Swapping residues in a minibinder for a bacterial nucleotidyltransferase domain

The target is a Polymerase beta nucleotidyltransferase domain-containing protein from Bacteria, and its sequence is: MILFDETCLKRVARKYGLDLVVLFGSHARGRALARSDVDIAVRRQPGRIEPDSLKLEIAGALERAFPEAAEVDVAFLNEASSLLLFQVANTGRPLYERRPLLFWQFQSYAARRYDDDYKYRLRRDAYLERRVKLWSRTTARSSGRN
The binder is a 71-residue minibinder, and its starting sequence, the first reference, is: MKLRELLERVERLIKKAKEKGMSEETIAKLHLLRDEVKDALDRVGDDPSGAPAFVNFMQKQANELEREIEA

Predicted structure:
Amino acid sequence: MILFDETCLKRVARKYGLDLVVLFGSHARGRALARSDVDIAVRRQPGRIEPDSLKLEIAGALERAFPEAAEVDVAFLNEASSLLLFQVANTGRPLYERRPLLFWQFQSYAARRYDDDYKYRLRRDAYLERRVKLWSRTTARSSGRN
Amino acid sequence: MKLRELLERVERLIKKAKEKGMSEETIAKLHLLRDEVKDALDRVGDDPSGAPAFVNFMQKQANELEREIEA
Repeated sequence: MILFDETCLKRVARKYGLDLVVLFGSHARGRALARSDVDIAVRRQPGRIEPDSLKLEIAGALERAFPEAAEVDVAFLNEASSLLLFQVANTGRPLYERRPLLFWQFQSYAARRYDDDYKYRLRRDAYLERRVKLWSRTTARSSGRN
Repeated sequence: MKLRELLERVERLIKKAKEKGMSEETIAKLHLLRDEVKDALDRVGDDPSGAPAFVNFMQKQANELEREIEA
């Protein structure tokens, strides 16, 4: 597991109102080479991740907690897609939780979001498939593709 | 596994964990798991295909907690 400065990480989390800081990706699974980029997911609660300057500020502060990382890539869970949430939930290891079991609760939420969005994606894909088939039949008749 | 069966399994694990004097954290996690399964039953019914990623996560958590209790 990559070395990180726990005291620095806790200070950053308190300063910016982060209730979760999660290591995910190759470092969380123990497959990372030395000097690989570090993937960190954070959640701000309460509060929003706006403006973009705040995101840069948080990312810069977090880099100080990983002195041996080549680069720290920060994902913000507040605005993440259901697929990214699910990836973080399934591959992640919490480095900081403001309260016990927050990461577990996040994992539960991510699984529900994944299921909910999957049903939506299936309906959308079926709708679009019907539209493509209709468009293909209409285009073939009207264009006379000679 | 049907969600009602999962709920019954979690309730049995709670009883066993209390009987063995497991930590407050373990018992709290089991109670949260029970509450999440109850909420899912209300929302999607008994069929696990209505919430496959959720059921998979909950089953994995139940398995891990059971191993801890049986250790």
The complexes here are computer models, and every binding outcome is a prediction drawn from them, not a measurement.

The first step makes two swaps in the binder: glutamate 25 to glutamine, in the second helix, and alanine 53 to serine, near the start of the third. Together they are predicted to be neutral, so the reference stays. Binder Ala53 lies against the target's Phe86, Ala111 and Tyr114, and its backbone hydrogen-bonds to the target's Asp115. Ser53 keeps Phe86 and the backbone bond and adds a second hydrogen bond to Asp115, but loses the other two contacts. The polar gain may roughly offset the lost packing. Residue 25 has no lasting contact either way.

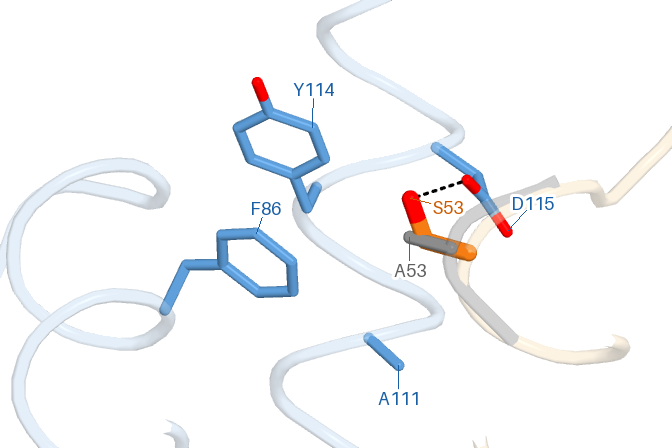
Alanine 53 to serine on the binder, with the old side chain in gray, the new one in orange and the target's Phe86, Ala111, Tyr114 and Asp115 in blue. Here and below, any dashes link polar atoms that lie close in one sampled model; some don't hold up in repeat predictions, and the text doesn't count them.

The next step combines leucine 32 to alanine and arginine 43 to methionine, both in the second helix, with phenylalanine 57 to glycine in the third. The trio is expected to reduce affinity by a large margin, and the reference is unchanged. Leu32 covers the target's Leu101 and Trp104, while Ala32 only grazes Trp104. Phe57 rests on the target's Trp104, Gln107 and Ser108, and Gly57 touches nothing. Arg43 sits against the target's Arg112, a like charge, and Met43 loses that contact. New contacts appear, including a salt bridge from binder Asp39 to Arg112, but Leu33, Glu36 and Met58 all leave Trp104. The likely cause is the loss of nonpolar bulk around that tryptophan, though the swaps are not separated.

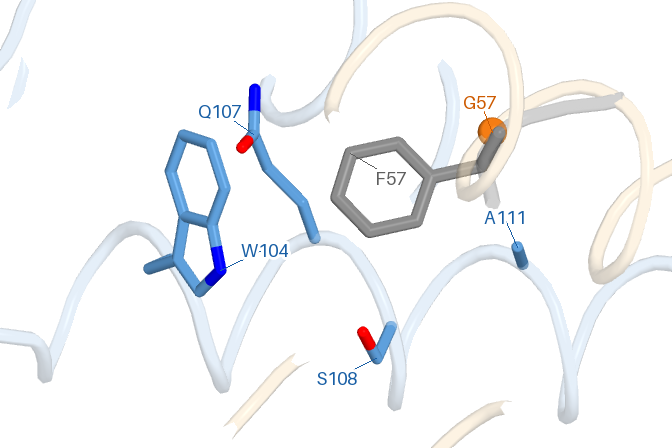
Phenylalanine 57 to glycine on the binder, beside the target's Trp104, Gln107, Ser108 and Ala111.

Now lysine 29 changes to isoleucine in the second helix, glycine 50 to serine in the loop between helices, and methionine 58 to asparagine in the third helix. This design scores far below the reference, which is kept. In the reference, Lys29 lies along the target's Leu101 and Trp104, Gly50 makes a backbone hydrogen bond to the target's Lys119, and Met58 sits on Trp104 and Ser108. The model of the new complex is too uncertain to read contacts from, so it cannot say which swap matters.

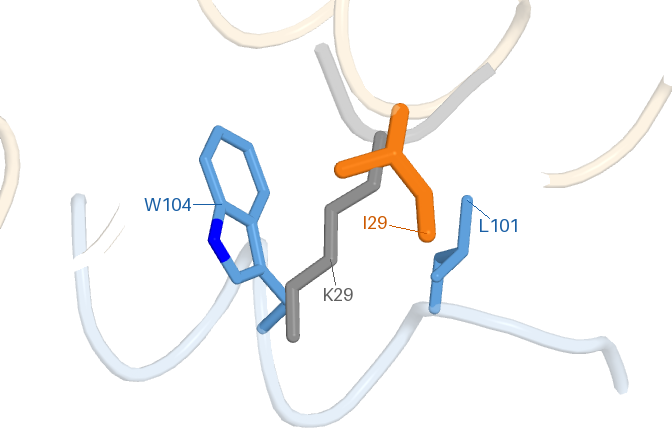
Lysine 29 to isoleucine on the binder, near the target's Leu101 and Trp104.

Alanine 53 to serine returns, this time with glutamine 61 to asparagine, further along the third helix. Predicted binding is weaker, and the reference stands. Ser53 again gains a hydrogen bond to the target's Asp115, and here it loses only Tyr114. Gln61 both packs against and hydrogen-bonds to the target's Trp104; the shorter Asn61 keeps just the packing. Elsewhere, Leu33 leaves Trp104, and Glu36 loses both its packing there and its hydrogen bond to the target's Ser108. That loss at Glu36 may weigh most, but the pair does not prove it.

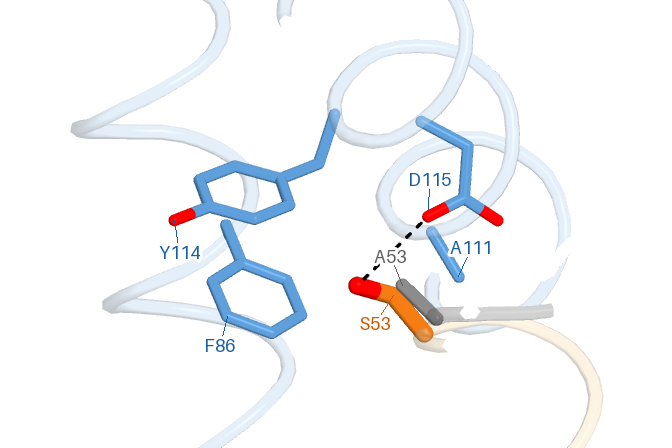
Alanine 53 to serine on the binder, in the version paired with asparagine 61, near the target's Phe86, Ala111, Tyr114 and Asp115.

Two second-helix swaps follow: lysine 29 to arginine and glutamate 36 to isoleucine. The pair is predicted to be strongly deleterious and is not carried forward. Arg29 keeps both of the lysine's contacts, with Leu101 and Trp104. Ile36 does not fare as well: Glu36's packing on Trp104 and hydrogen bond to Ser108 are gone, leaving a glancing touch on Ser108. Phe57 and Met58 also let go of Trp104. Isoleucine's side chain cannot hydrogen-bond, which probably contributes.

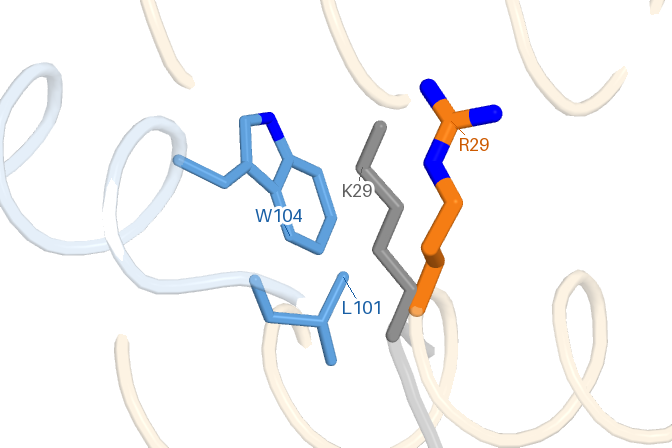
Lysine 29 to arginine on the binder, near the target's Leu101 and Trp104.

The following step swaps alanine 51 to glycine in the loop, proline 52 to arginine at the start of the third helix, and glutamine 61 to isoleucine. Against the reference, which remains in place, the trio scores far below. Residue 51 only brushes the target's Asp115 before and after. Pro52 packs against Asp115, whereas Arg52 meets it through a backbone hydrogen bond. Ile61 still rests on Trp104 but, being nonpolar, cannot keep glutamine's hydrogen bond. Gly50 loses its bond to Lys119, and Met58 leaves Trp104. These losses fit the drop, without ranking the three swaps.

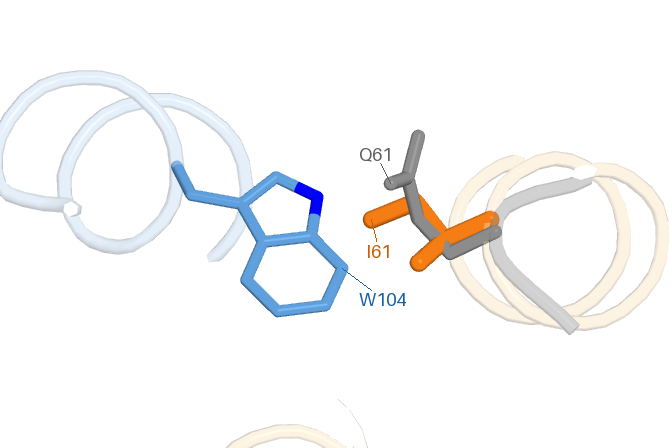
Glutamine 61 to isoleucine on the binder, beside the target's Trp104.

Next come leucine 33 to tyrosine, in the second helix, and glutamine 61 to arginine, in the third. Predicted binding is weaker, so neither is kept. Tyr33 and Arg61 both still pack on the target's Trp104, and Arg61 trades its hydrogen bond there for one to the target's Gln107. Yet Glu36, Phe57 and Met58 all come away from Trp104, while Leu32 gains only Gln105. The two larger side chains may crowd their neighbors off the tryptophan.

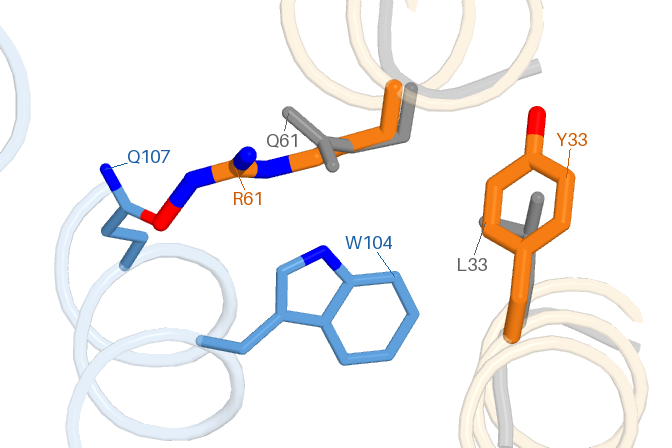
Glutamine 61 to arginine and leucine 33 to tyrosine on the binder, near the target's Trp104 and Gln107.

Lysine 29 to arginine is then tried with glutamate 36 to glutamine and methionine 58 to arginine. The combination is expected to reduce affinity greatly, and the reference holds. At stake are the contacts of Lys29 with Leu101 and Trp104, of Glu36 with Trp104 and Ser108, and of Met58 with the same two residues. The modelled placement of this design is not reliable enough to show what replaces them, so the contacts leave the drop unexplained.

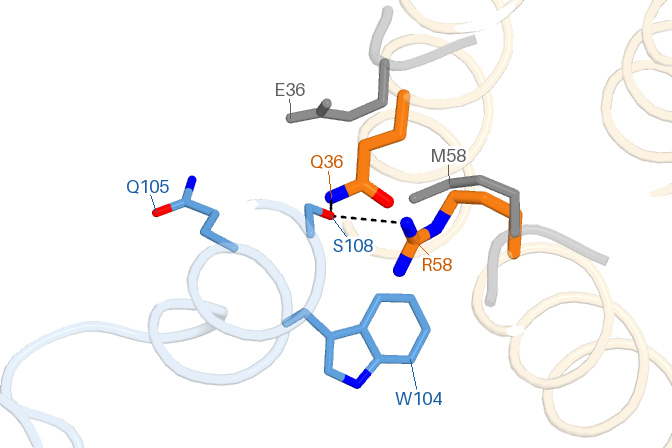
Glutamate 36 to glutamine and methionine 58 to arginine on the binder, near the target's Trp104, Gln105 and Ser108.

Three swaps come together here: glutamate 36 to aspartate, alanine 40 to valine, one turn further along the second helix, and glutamine 61 to asparagine. The trio is predicted to be beneficial, and all three become part of the new reference. Asp36 gives up Trp104 but keeps the hydrogen bond to the target's Ser108 and adds a salt bridge with its Arg112. Val40 packs against Arg112, where Ala40 had no lasting contact. Asn61 loses the hydrogen bond to Trp104 yet stays packed on it. Opposite charges meeting at Arg112 are a plausible source of the gain, though no swap is tested alone.

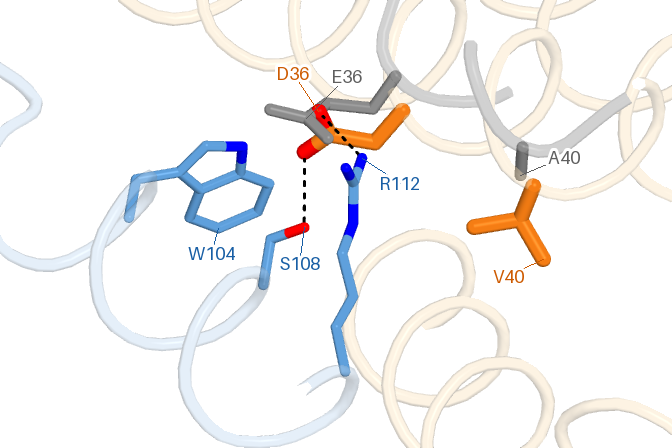
Glutamate 36 to aspartate and alanine 40 to valine on the binder, near the target's Trp104, Ser108 and Arg112.

From this new reference, alanine 53 changes to asparagine and phenylalanine 54 to tyrosine, side by side in the third helix. The pair is predicted to be neutral, and the reference does not move. Asn53 keeps the packing on Phe86 and Tyr114 and the backbone bond to Asp115, and adds another hydrogen bond to Asp115. Tyr54 does what Phe54 did: it lies on the target's Arg112, with a backbone hydrogen bond to Asp115. With the old contacts preserved, little change is reasonable.

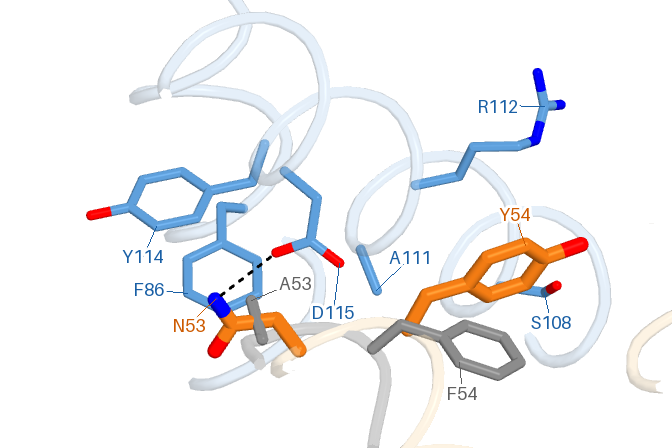
Alanine 53 to asparagine and phenylalanine 54 to tyrosine on the binder, near the target's Phe86, Arg112, Tyr114 and Asp115.

The next trio is alanine 28 to leucine, in the second helix, with alanine 53 to tyrosine and phenylalanine 54 to glutamine. It scores below the reference and is dropped. Contacts mostly grow: Leu28 packs on the target's Leu101, which Ala28 only skims; Tyr53 adds packing on Asp115; and Gln54 adds Ala111. The one listed loss is Lys29's contact with Trp104. The contacts do not really explain the result.

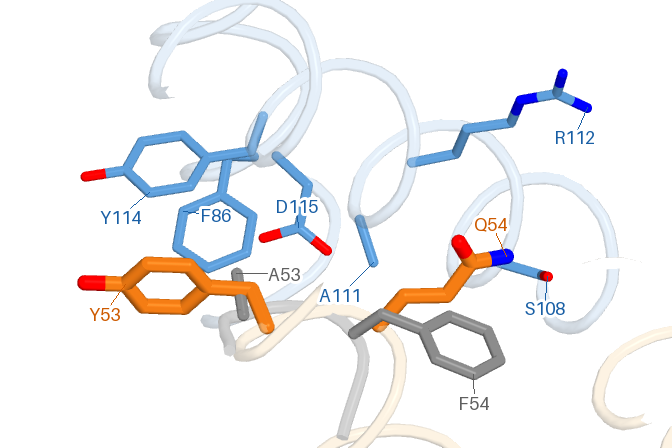
Alanine 53 to tyrosine and phenylalanine 54 to glutamine on the binder, near the target's Phe86, Ala111, Arg112, Tyr114 and Asp115.

Aspartate 39 to tryptophan, in the second helix, is now paired with leucine 65 to phenylalanine, late in the third. Predicted binding is much weaker, and the reference stays. Asp39 just brushes the target's Arg112, while Trp39 packs firmly against it. Leu65 rests on Trp104, a contact Phe65 loses. Removing a negative charge close to Arg112 may hurt, but the lost Leu65 contact is an equally open explanation.

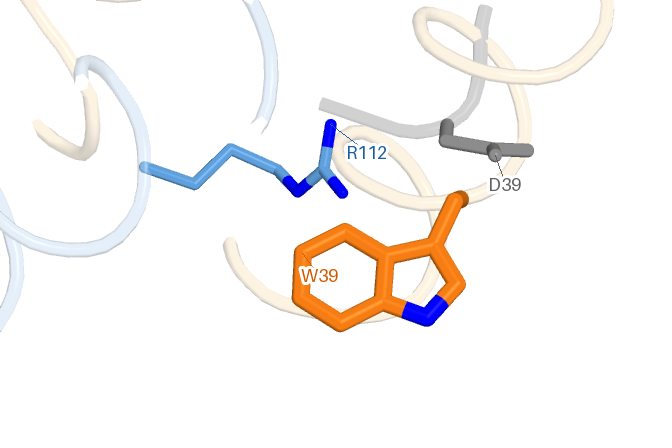
Aspartate 39 to tryptophan on the binder, beside the target's Arg112.

Lysine 29 to methionine and alanine 53 to aspartate come next. Together they are predicted to be severely harmful, and neither is retained. The model puts the binder somewhere else on the target: Met29 now packs on Tyr120, Arg123, Arg124 and Tyr127, and Asp53 merely grazes Leu134 and Arg141. In the original position, Asp53 would sit by the target's Asp115, and repulsion between like charges may disfavor that arrangement.

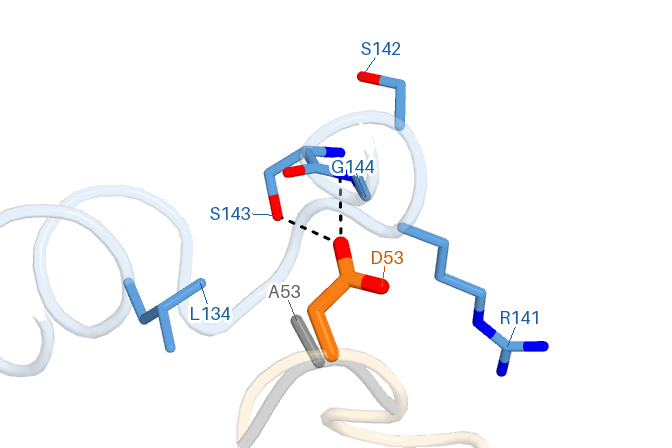
Alanine 53 to aspartate on the binder, with the old binder laid onto the new pose, near the target's Leu134 and Arg141.

Aspartate 36 to serine is then joined by glycine 50 to tyrosine in the loop. This pair scores far below the reference, which is retained. Tyr50 keeps the backbone hydrogen bond to the target's Lys119. Ser36, however, loses both the hydrogen bond to Ser108 and the salt bridge with Arg112. Asp39 forms a salt bridge with Arg112 instead, evidently without making up the difference. Serine carries no charge to offer Arg112, a likely part of the problem.

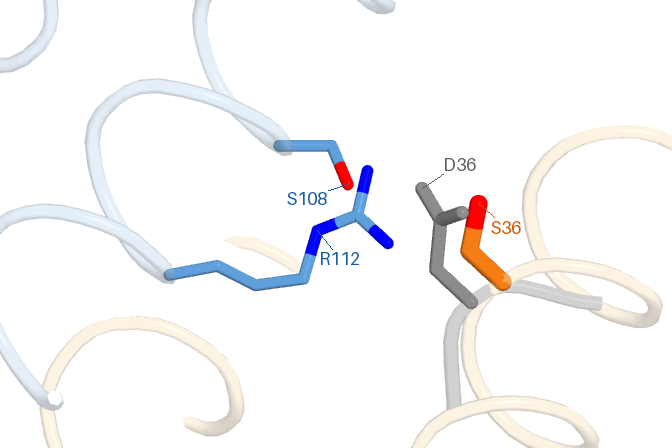
Aspartate 36 to serine on the binder, near the target's Ser108 and Arg112.

The next two swaps are arginine 4 to lysine, in the first helix, and alanine 28 to glutamine. The pair is expected to enhance affinity, and both are carried into a new reference. Residue 4 has no lasting contact with the target before or after. Gln28 packs on the target's Leu101, which Ala28 barely reaches, so its longer side chain is the more visible candidate for the gain.

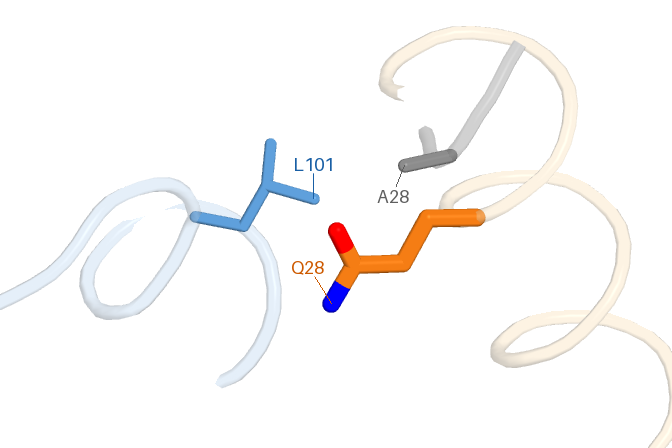
Alanine 28 to glutamine on the binder, beside the target's Leu101.

Alanine 53 to serine comes back once more, with methionine 58 to alanine and glutamate 70 to asparagine, all in the third helix. Predicted binding is stronger, and all three swaps enter the reference. Ser53 keeps the packing on Phe86 and Ala111 and the backbone bond to Asp115, and adds a second hydrogen bond to Asp115. Neither residue 58 nor residue 70 has a lasting contact before or after. The added hydrogen bond, with no packing lost, may help.

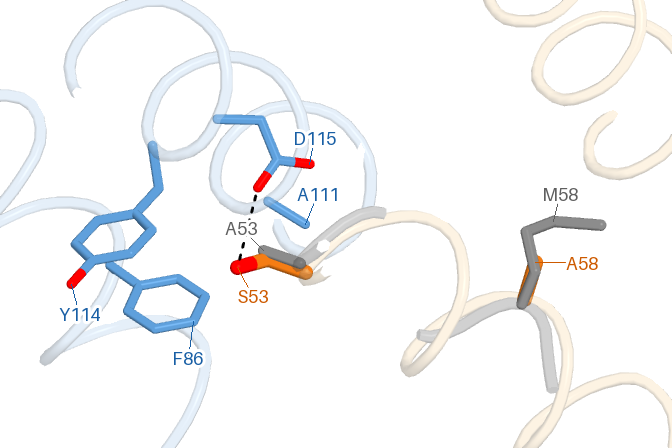
Alanine 53 to serine and methionine 58 to alanine on the binder, near the target's Phe86, Ala111, Tyr114 and Asp115.

Three swaps follow: aspartate 36 to asparagine, phenylalanine 54 to valine and phenylalanine 57 to leucine. They are predicted to be deleterious together, so the reference stays. Asn36 keeps the hydrogen bond to Ser108 but, uncharged, loses the salt bridge with Arg112. Val54 holds its contacts and adds Ala111. Leu57 retains only Gln107, giving up Trp104 and Ser108. Arg43 also loses a salt bridge with the target's Asp116. Weaker charge pairing and less aromatic packing are both plausible reasons.

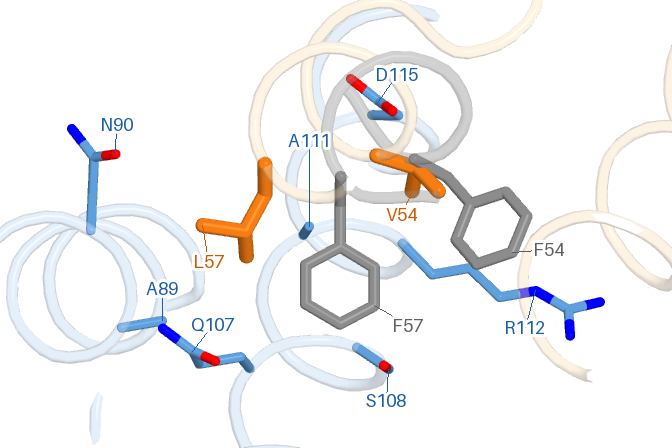
Phenylalanine 57 to leucine and phenylalanine 54 to valine on the binder, near the target's Gln107, Ser108, Ala111 and Arg112.

The last step swaps aspartate 39 to valine and alanine 51 to proline. It scores below the reference and is set aside. Val39 loses even the light touch on Arg112. Pro51 packs on Asp115, but its neighbor Pro52 stops doing so, leaving little net gain there. The loss of a negative charge near Arg112 may contribute.

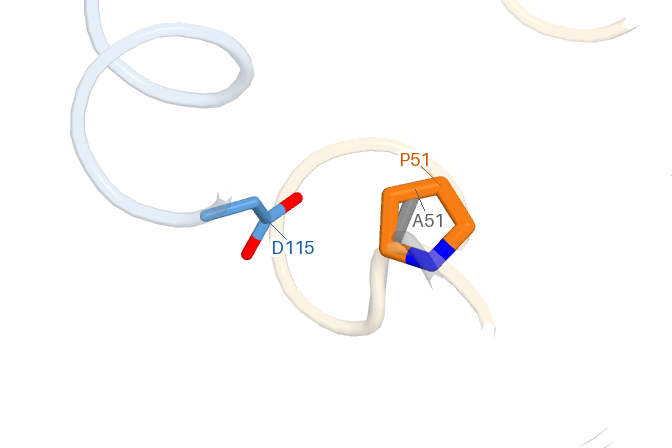
Alanine 51 to proline on the binder, beside the target's Asp115.

The best design is therefore the one that gained Ser53, Ala58 and Asn70, built on the earlier gains at positions 4, 28, 36, 40 and 61. It is predicted to bind far more strongly than the starting design, and its sequence is: MKLKELLERVERLIKKAKEKGMSEETIQKLHLLRDDVKDVLDRVGDDPSGAPSFVNFAQKNANELEREINA

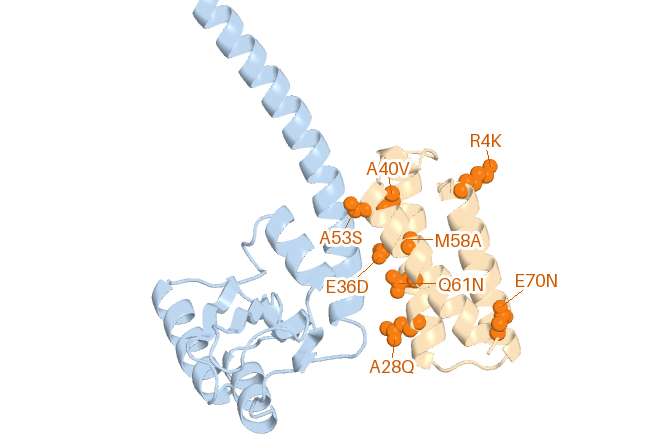
The whole final complex, with the target in pale blue, the binder in pale orange and the side chains that differ from the start as orange spheres.

What this target wants, according to these predictions, is first a well-covered Trp104. Lys29, Leu32, Leu33, Phe57 and Asn61 of the binder share that work. The predictions favor a large aromatic at 57, since glycine and leucine there both appear in losing groups. Position 61 is less settled: asparagine appears in one losing and one winning group, while isoleucine and arginine appear only in losing ones.

Second, the target's Arg112 and Ser108 favor a short acidic residue at 36. Aspartate reaches both, and isoleucine, glutamine, serine and asparagine all sit in weaker designs. Keeping Asp39 also looks prudent, as does Val40 packed against Arg112.

Third, the start of the third helix suits a small polar residue at 53, facing Asp115. Serine's record is mixed but ends in a gain, and asparagine is harmless; tyrosine and aspartate come with losses, and an acid beside Asp115 is best avoided. Pro52 and the backbone bond from Gly50 are worth preserving. At the Leu101 edge, glutamine at 28 is favored, while leucine appears only in a losing trio. Because most swaps were made in groups, these are leanings to test one at a time, not settled rules.